Designing a minibinder against a Stachybotrys velvet domain-containing protein

Target sequence: MTVKEIGPSEQGSTTVPHYTEESRAFQLKVRQEPQCARACSRPTPDRRPIQPWPIVELSCPSPSEGFEKYIMTCVICDEGGTDLRRCLVGTTTATPLIAEDQDGCRRCFFVFSDLSCCWKGSYKLEFRAIKIESGHKRASVLARTTSTSFQVVTAKDFIPVKCNELQEALIQQGYKR

Starting binder sequence: SKEYYKMLIEYYKEQISIVEDVLEVKRKERKKKKKKDEELEMEIMMLEMALKYYKMKLRKAKRELAKQ

Backbone model:
Amino acid sequence: MTVKEIGPSEQGSTTVPHYTEESRAFQLKVRQEPQCARACSRPTPDRRPIQPWPIVELSCPSPSEGFEKYIMTCVICDEGGTDLRRCLVGTTTATPLIAEDQDGCRRCFFVFSDLSCCWKGSYKLEFRAIKIESGHKRASVLARTTSTSFQVVTAKDFIPVKCNELQEALIQQGYKR
Amino acid sequence: SKEYYKMLIEYYKEQISIVEDVLEVKRKERKKKKKKDEELEMEIMMLEMALKYYKMKLRKAKRELAKQ
């Protein structure tokens, strides 16, 4: 048995309560912060991903149609917020992963297990959730959040960082990179 | 399983079509604007990232099906 990225999936769908705009706010929480990365010279298959894998939880008080219409993208910024698009390589988009956290609570996660950085320095990641509404041919950004700062170093200086209990729980449920 | 990967292929084709349709609308909207709209530019960029992602997943699913 495995968890799987969103494709054809069932989600615990909760009907949105009658109207309150504030209660419908989407919230993003970085459940695992990036801490360190090895600078890569090229986007190659043997590049090392950012450690530990960034994991972001999406909370919606009452999603009317489940989570499958949401996508998260990730960009990299310097400490001043400057977008450094060419510094980040790999899989910069994630789809919802419905799974239990380490406490057994069923949540919606976005896992970025394949992000690498090309340039040494100190950076932050910005995560942006977008809703895609196929029937209306619309998309809108629902929420964004920023990671804490992390360091990108040479291979000589790179020290692997242990993942947290959430990543372990997702792996035990069958998450694979 | 062949059926699993066939299902994934059809799913990713559908997602690509959806994203392409939305992106077309957004790009037409951008052409009509006199001033740069930063929110629209972000939406377009995110849709382009999503499209690249789904195309990559489609290619991977096709390769996996061929191994079955």

All structures and binding changes here come from a computer model, not from laboratory measurement.

1. What happens when the binder's second helix takes M42L, M46S and A50I? The mutant is predicted to improve binding and becomes the current lead. A50 touches only target I71, whereas the larger I50 also reaches T73 and I130 on the target's strands. S46 keeps target I130 but gives up methionine's contacts with T73 and R128, while L42 holds target R128 and R144 and adds V141. Elsewhere, binder V22 gains target A139 and binder E43 gains target S140, though binder M49 loses a backbone hydrogen bond to target T93. Branched nonpolar side chains may fill this surface better, but no single mutation can be credited.

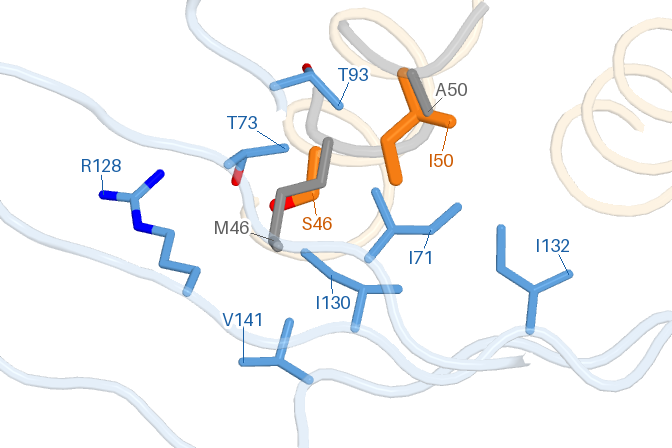
M46S and A50I, with old side chains in gray, new ones in orange and target residues, including I71, T73 and I130, in blue. In every panel, a dashed line is a polar contact in that particular model; the text goes by what most predictions agree on, which may be fewer bonds.

2. How does the current lead respond to V22W in helix 1 with Y53L and Y54T in helix 2? Predicted affinity decreases sharply, and the model cannot place the mutant reliably. In the lead, V22 lies against target K137, R138 and A139, Y53 covers target T91, T93 and T95, and Y54 meets target I71. Tryptophan may crowd the first site while the smaller replacements uncover the others.

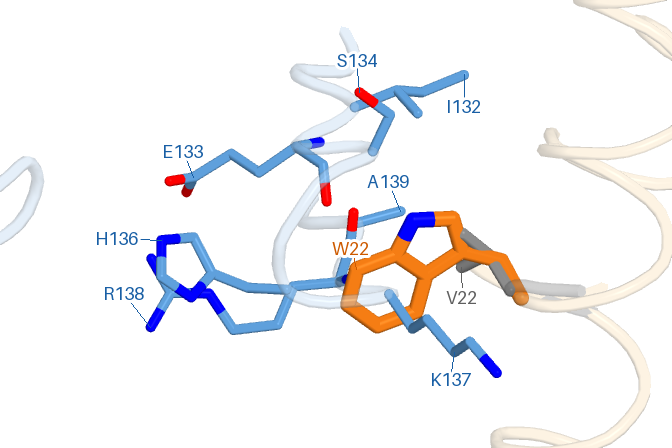
V22W, overlaid on the lead's pose, beside target K137, R138 and A139.

3. Suppose the mutations are M7Y and Y53Q: what follows? The mutant is far less likely to bind, by the model, which finds no convincing arrangement for the pair. Binder M7 ordinarily touches target P8. Glutamine can hydrogen bond as tyrosine does, but lacks the broad ring that Y53 lays over the target's threonine-rich loop. That loss is a plausible cause, though M7Y may contribute.

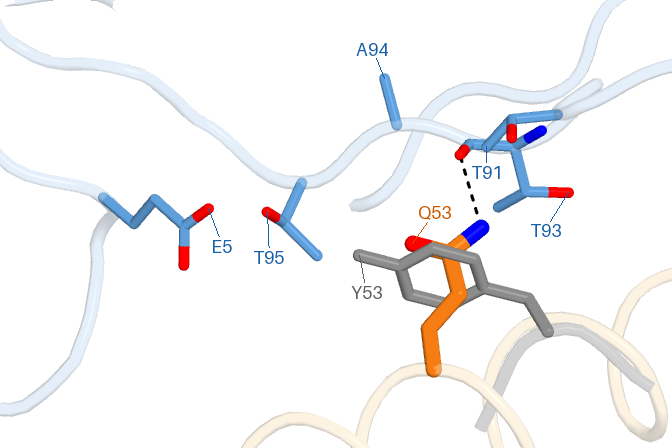
Y53Q with target T91, T93 and T95.

4. What comes of pairing E39W with Y53L, both in helix 2? This is predicted to impair binding severely, leaving no trustworthy model of the complex. Binder E39 only grazes target V141 and R144, so it has little contact to lose, although tryptophan could be awkward there. Y53L recurs from mutant 2, suggesting that nonpolar character alone cannot replace the ring against target T91, T93 and T95.

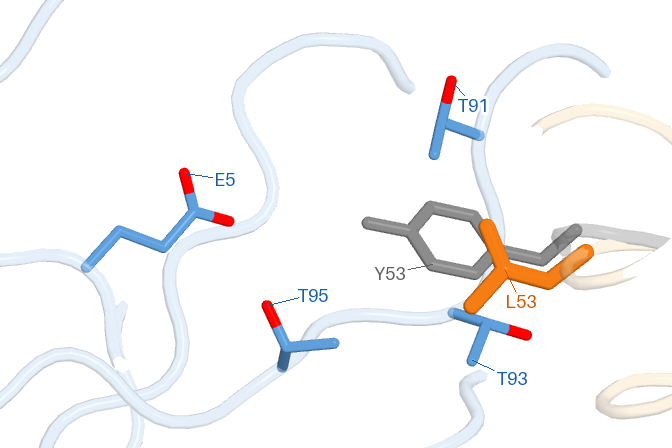
Y53L next to target T91, T93 and T95.

5. Where do D21Q, M45I and M49F leave the binder? Its predicted affinity falls far below the current lead's. Q21 keeps its contact with target K137 and adds a hydrogen bond, and I45 touches target R85 as methionine does. F49 retains target V75 and forms a backbone hydrogen bond to T93, but loses T73, while binder E43 parts from target S140. A rigid ring may fit the strand surface less well than flexible methionine, yet these modest changes do not clearly explain so large a drop.

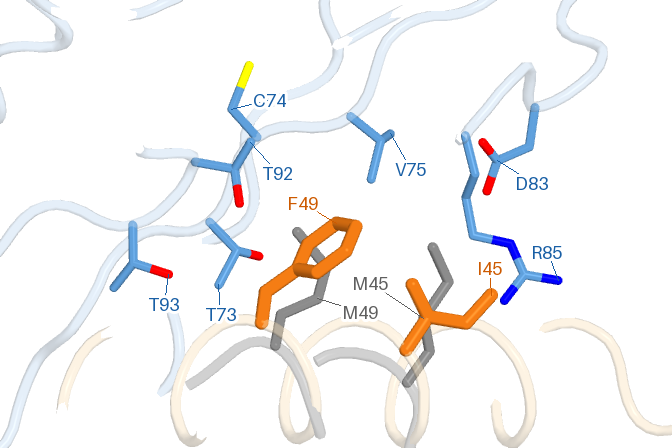
M49F and M45I near target T73, V75, R85 and T93.

6. How does a mutant carrying Q15H, E39M and L42E compare? It is less likely to bind, by the model. Neither Q15 nor H15 engages the target consistently, and M39 merely brushes target R144. E42 forms salt bridges with target R128 and R144, but also sits near the negative charge of target E126, and binder E43 again loses target S140. Repulsion and the cost of partly burying a charge may outweigh the new attractions.

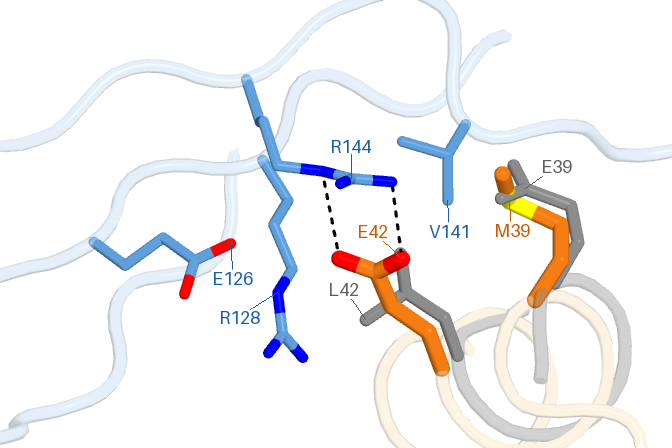
L42E and E39M with target E126, R128, V141 and R144.

7. What is the effect of I18T and D21E in helix 1? Together they are predicted to impair binding. T18 still touches target S134, and the longer E21 adds a salt bridge to the existing contact with target K137. However, binder K26 loses its hydrogen bond to the backbone of target A139, and binder E43 leaves target S140. An exposed salt bridge competes with water and may not repay those losses.

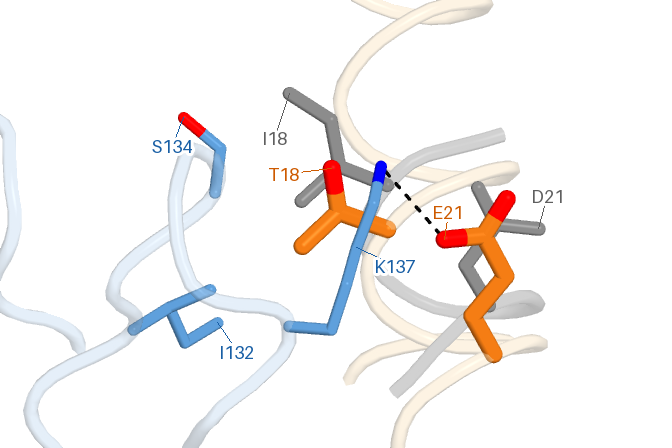
I18T and D21E beside target S134 and K137.

8. And if M7D accompanies Y53H? Predicted affinity decreases greatly. D7 gives up methionine's contact with target P8. H53 keeps target T93 but no longer covers T91 or T95. Histidine is aromatic, so a ring alone may be insufficient here: its smaller, more polar face spans less of the loop than tyrosine's.

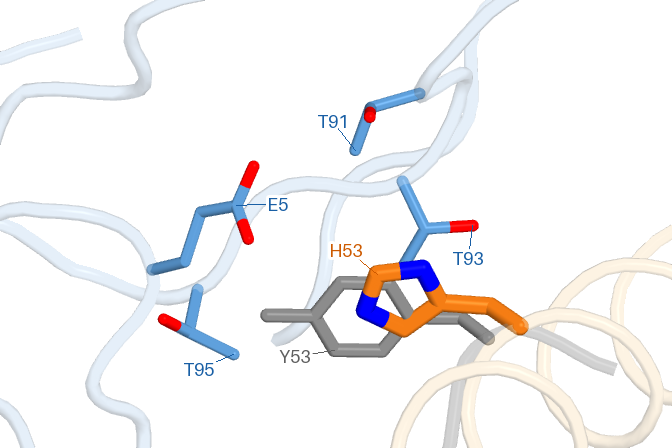
Y53H with target T91, T93 and T95.

9. How do Y11L and I18R, both in helix 1, fare? The model rates this mutant less likely to bind than the current lead. Y11 rests against target G7 and P8, whereas the shorter L11 makes no lasting contact. R18 stays on target S134 without gaining a charged partner, and binder M45 loses target R85. Contact is given up with nothing evident in return, which may account for the decline.

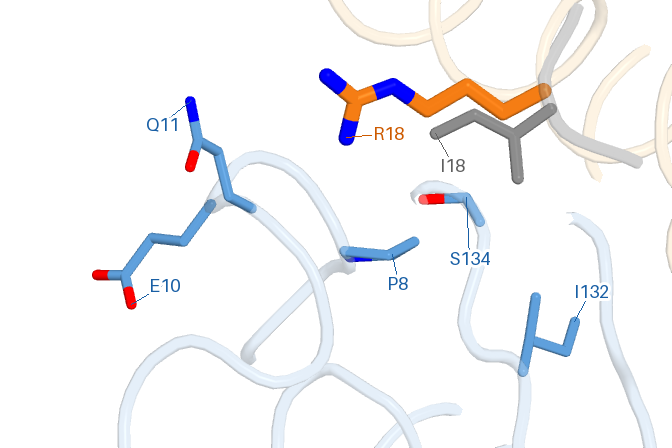
I18R near target I132 and S134.

10. What does the combination I18H, D21M and Y53R do? It is predicted to impair binding heavily, and no dependable placement emerges. The mutations alter the lead's contact with target S134, remove the negative charge beside target K137, and put a flexible, positive side chain over the target's uncharged threonines. Any of these could matter, though replacing Y53 again coincides with a large loss.

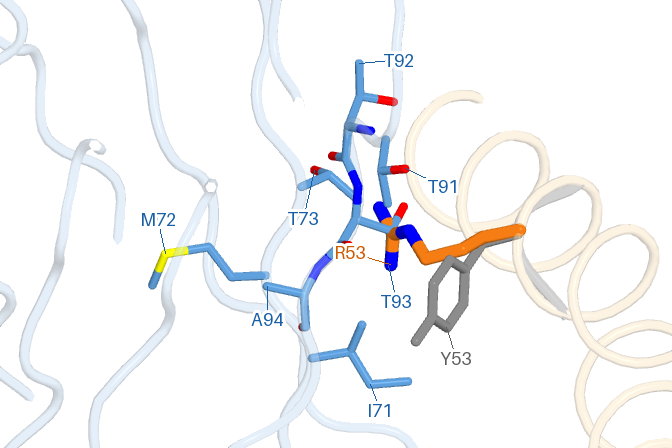
Y53R, overlaid on the lead's pose, near target T91, T92 and T93.

11. What changes with L8Q and V22M? Predicted affinity decreases. Q8 lacks leucine's contact with target P8, and M22 keeps target K137 and R138 but loses A139. Binder D21 trades close packing against target K137 for a salt bridge, while binder E43 loses target S140. Compact valine may suit this strand better than a longer side chain, although L8Q could share the blame.

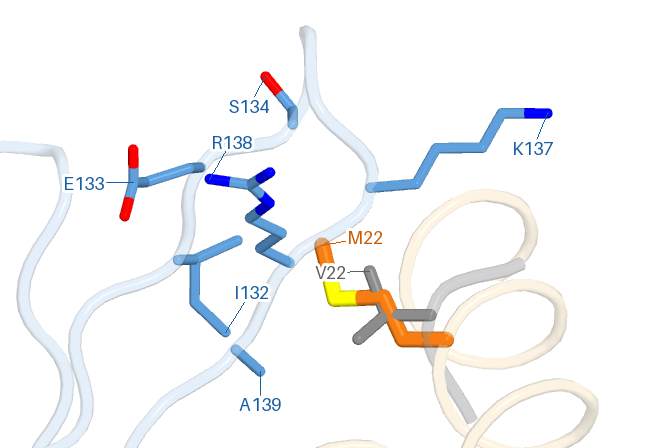
V22M alongside target K137, R138 and A139.

12. What results from I18V, K26H and E43Y? This mutant is predicted to impair binding. V18 preserves the contact with target S134, and Y43 extends from target S140 to V141. But K26 donates a hydrogen bond to the backbone of target A139, whereas H26 only skims R138 and A139. Lysine's reach probably matters here, and the added aromatic contact does not appear to compensate.

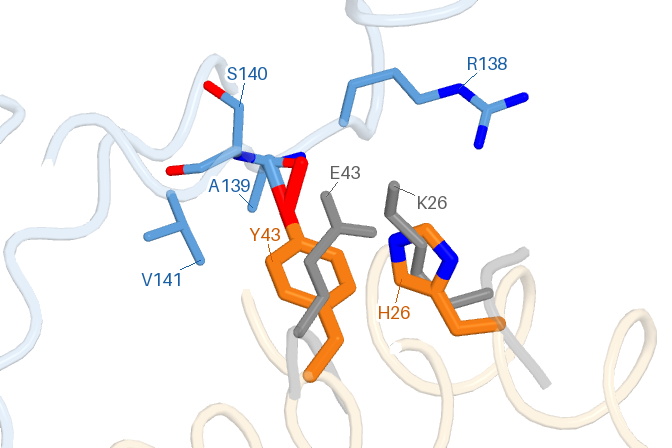
E43Y and K26H with target R138, A139, S140 and V141.

13. How does the binder take M49N and Y53T, a helical turn apart? It becomes much less likely to bind, by the model, and settles in a different position. N49 exchanges nonpolar contact with target T73 and V75 for a hydrogen bond to T92, while T53 retains only target T93. Binder Y4 and Y11 hydrogen bond to the backbones of target E5 and E68, respectively, and binder K57 forms a salt bridge with target E5. Meanwhile, binder V22 and K26 lose target A139, and binder L42 loses target R144. Scattered polar links seem a poor substitute for the lost packing.

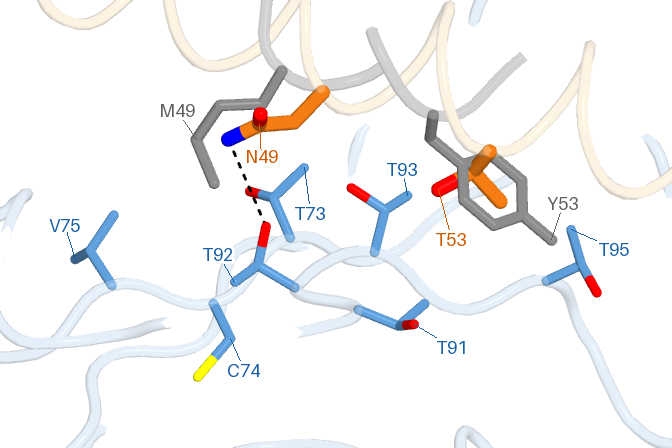
Y53T and M49N near target T73, V75, T92 and T93.

14. What about D21Y, V22Q and L42Y? Predicted affinity drops steeply, and the binder's location becomes uncertain. In the lead, D21 and V22 meet the target strand around K137, and L42 lies against target R128, V141 and R144. Larger side chains at all these positions may disturb both helices. Y53 is still present, so it cannot secure the interface by itself.

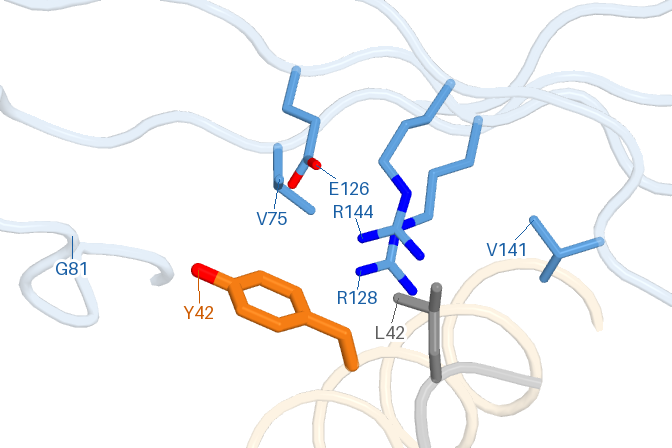
L42Y with target E126, R128, V141 and R144.

15. How does V22Q behave when combined with I18H instead? The pair is predicted to impair binding greatly, with no well-defined complex. Both mutations replace branched nonpolar side chains with polar ones where helix 1 meets target S134 and the stretch from K137 to A139. Each also appears in an earlier mutant with a large loss, so this face probably favors nonpolar packing, though their effects cannot be separated.

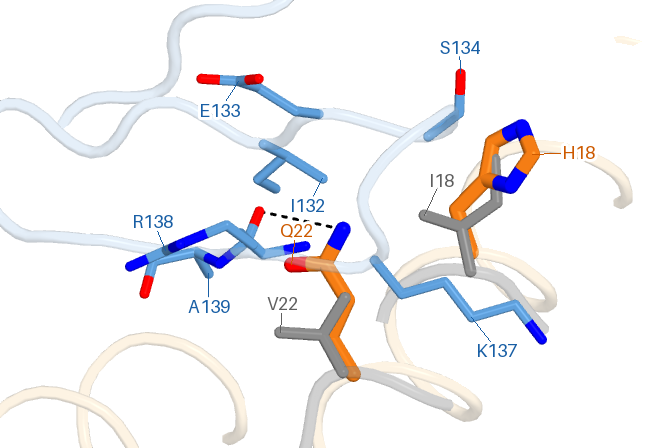
V22Q and I18H beside target S134, K137, R138 and A139.

16. What does the model make of Y11H, I50T and Y53W? Binding is far less likely, and the model offers no firm placement. H11 shrinks the ring that meets target G7 and P8. T50 puts a smaller, polar group where isoleucine meets target I71, T73 and I130. Tryptophan keeps position 53 aromatic but may have the wrong shape for the loop; the accompanying mutations leave that question open.

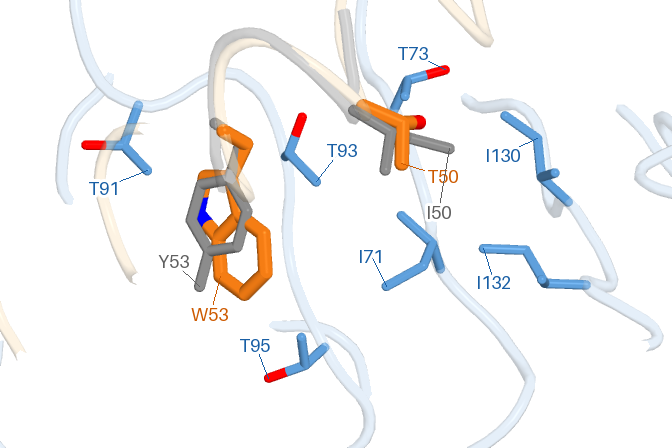
Y53W and I50T with target I71, T73, T91, T93, T95 and I130.

17. What follows from K34G in the binder's loop and M45D in helix 2? Predicted affinity increases, and this mutant becomes the current lead. M45 simply rests against target R85, whereas D45 forms salt bridges with target R85 and R128. Binder S46 also gains a hydrogen bond to target R128. Unlike E42 in mutant 6, this acid has no evident repelling neighbor. Charge pairing is the likeliest explanation, but K34G is not tested separately, and although neither residue there holds the target, glycine could ease the turn between helices.

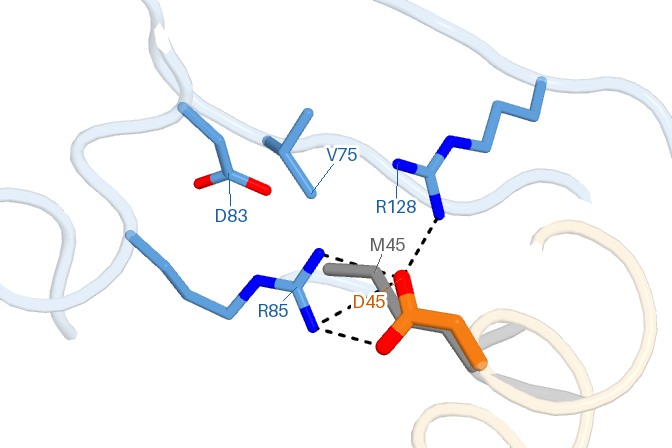
M45D with target V75, D83, R85 and R128.

18. How do V25K, L42F and Y54H affect the new lead? They are predicted to impair binding, and the binder moves on the target. K25 loses valine's contact with target K137, possibly through charge repulsion. F42 keeps leucine's partners, but H54 only grazes target I71 and I132. Binder Q15 gains a hydrogen bond to target S134, and binder I18 reaches target I132 and K137. In exchange, binder D21 and V22 leave target K137, and binder K26 loses its bond to target A139, suggesting a poorer seating of helix 1.

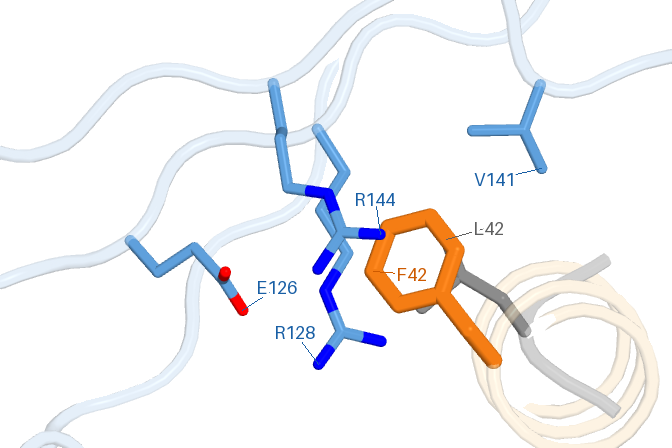
L42F near target E126, R128, V141 and R144.

The best design overall is mutant 17, which carries K34G, M42L, M45D, M46S and A50I. By the model, it is far more likely to bind than the starting design, and its interface is predicted with confidence.

Final binder sequence: SKEYYKMLIEYYKEQISIVEDVLEVKRKERKKKGKKDEELELEIDSLEMILKYYKMKLRKAKRELAKQ

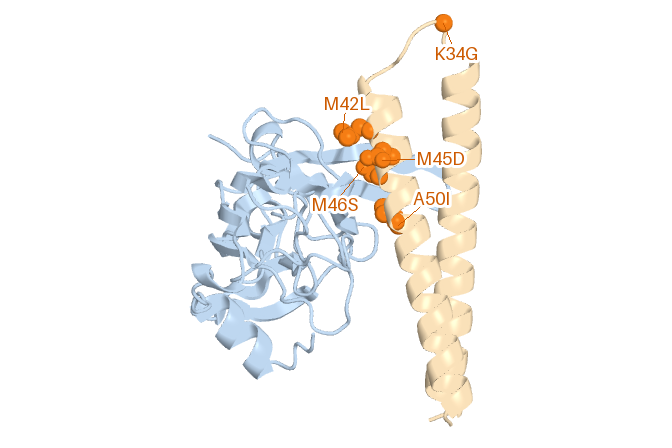
The whole final complex, with the target in pale blue, the binder in pale orange and side chains that differ from the start as orange spheres.

What does this target want from a binder? Because the mutations come in groups, the preferences at individual positions are inferences. The predictions favor a largely nonpolar helix 2 against the target's strands: binder L42 at target V141 and the flanking arginines, L47 at target I132 and A139, M49 at target T73 and V75, and I50 at target I71, T73 and I130. They favor tyrosine at binder position 53 over target T91, T93 and T95, since every mutant replacing it has much lower predicted affinity, and tyrosine at 54 against target I71. Polar groups fit best as an acid at binder position 45, pairing with target R85 and R128, and a small hydrogen-bonding serine at 46.

On helix 1, the predictions favor branched nonpolar side chains at binder positions 18, 22 and 25, along target S134 and K137 to A139. They also favor keeping binder D21 beside target K137 and binder K26 bonded to the backbone of target A139. They disfavor bulky or polar replacements for binder V22, an acid at binder position 42 near target E126, a positive charge at binder position 25 beside target K137, and new salt bridges or hydrogen bonds gained at the expense of existing packing.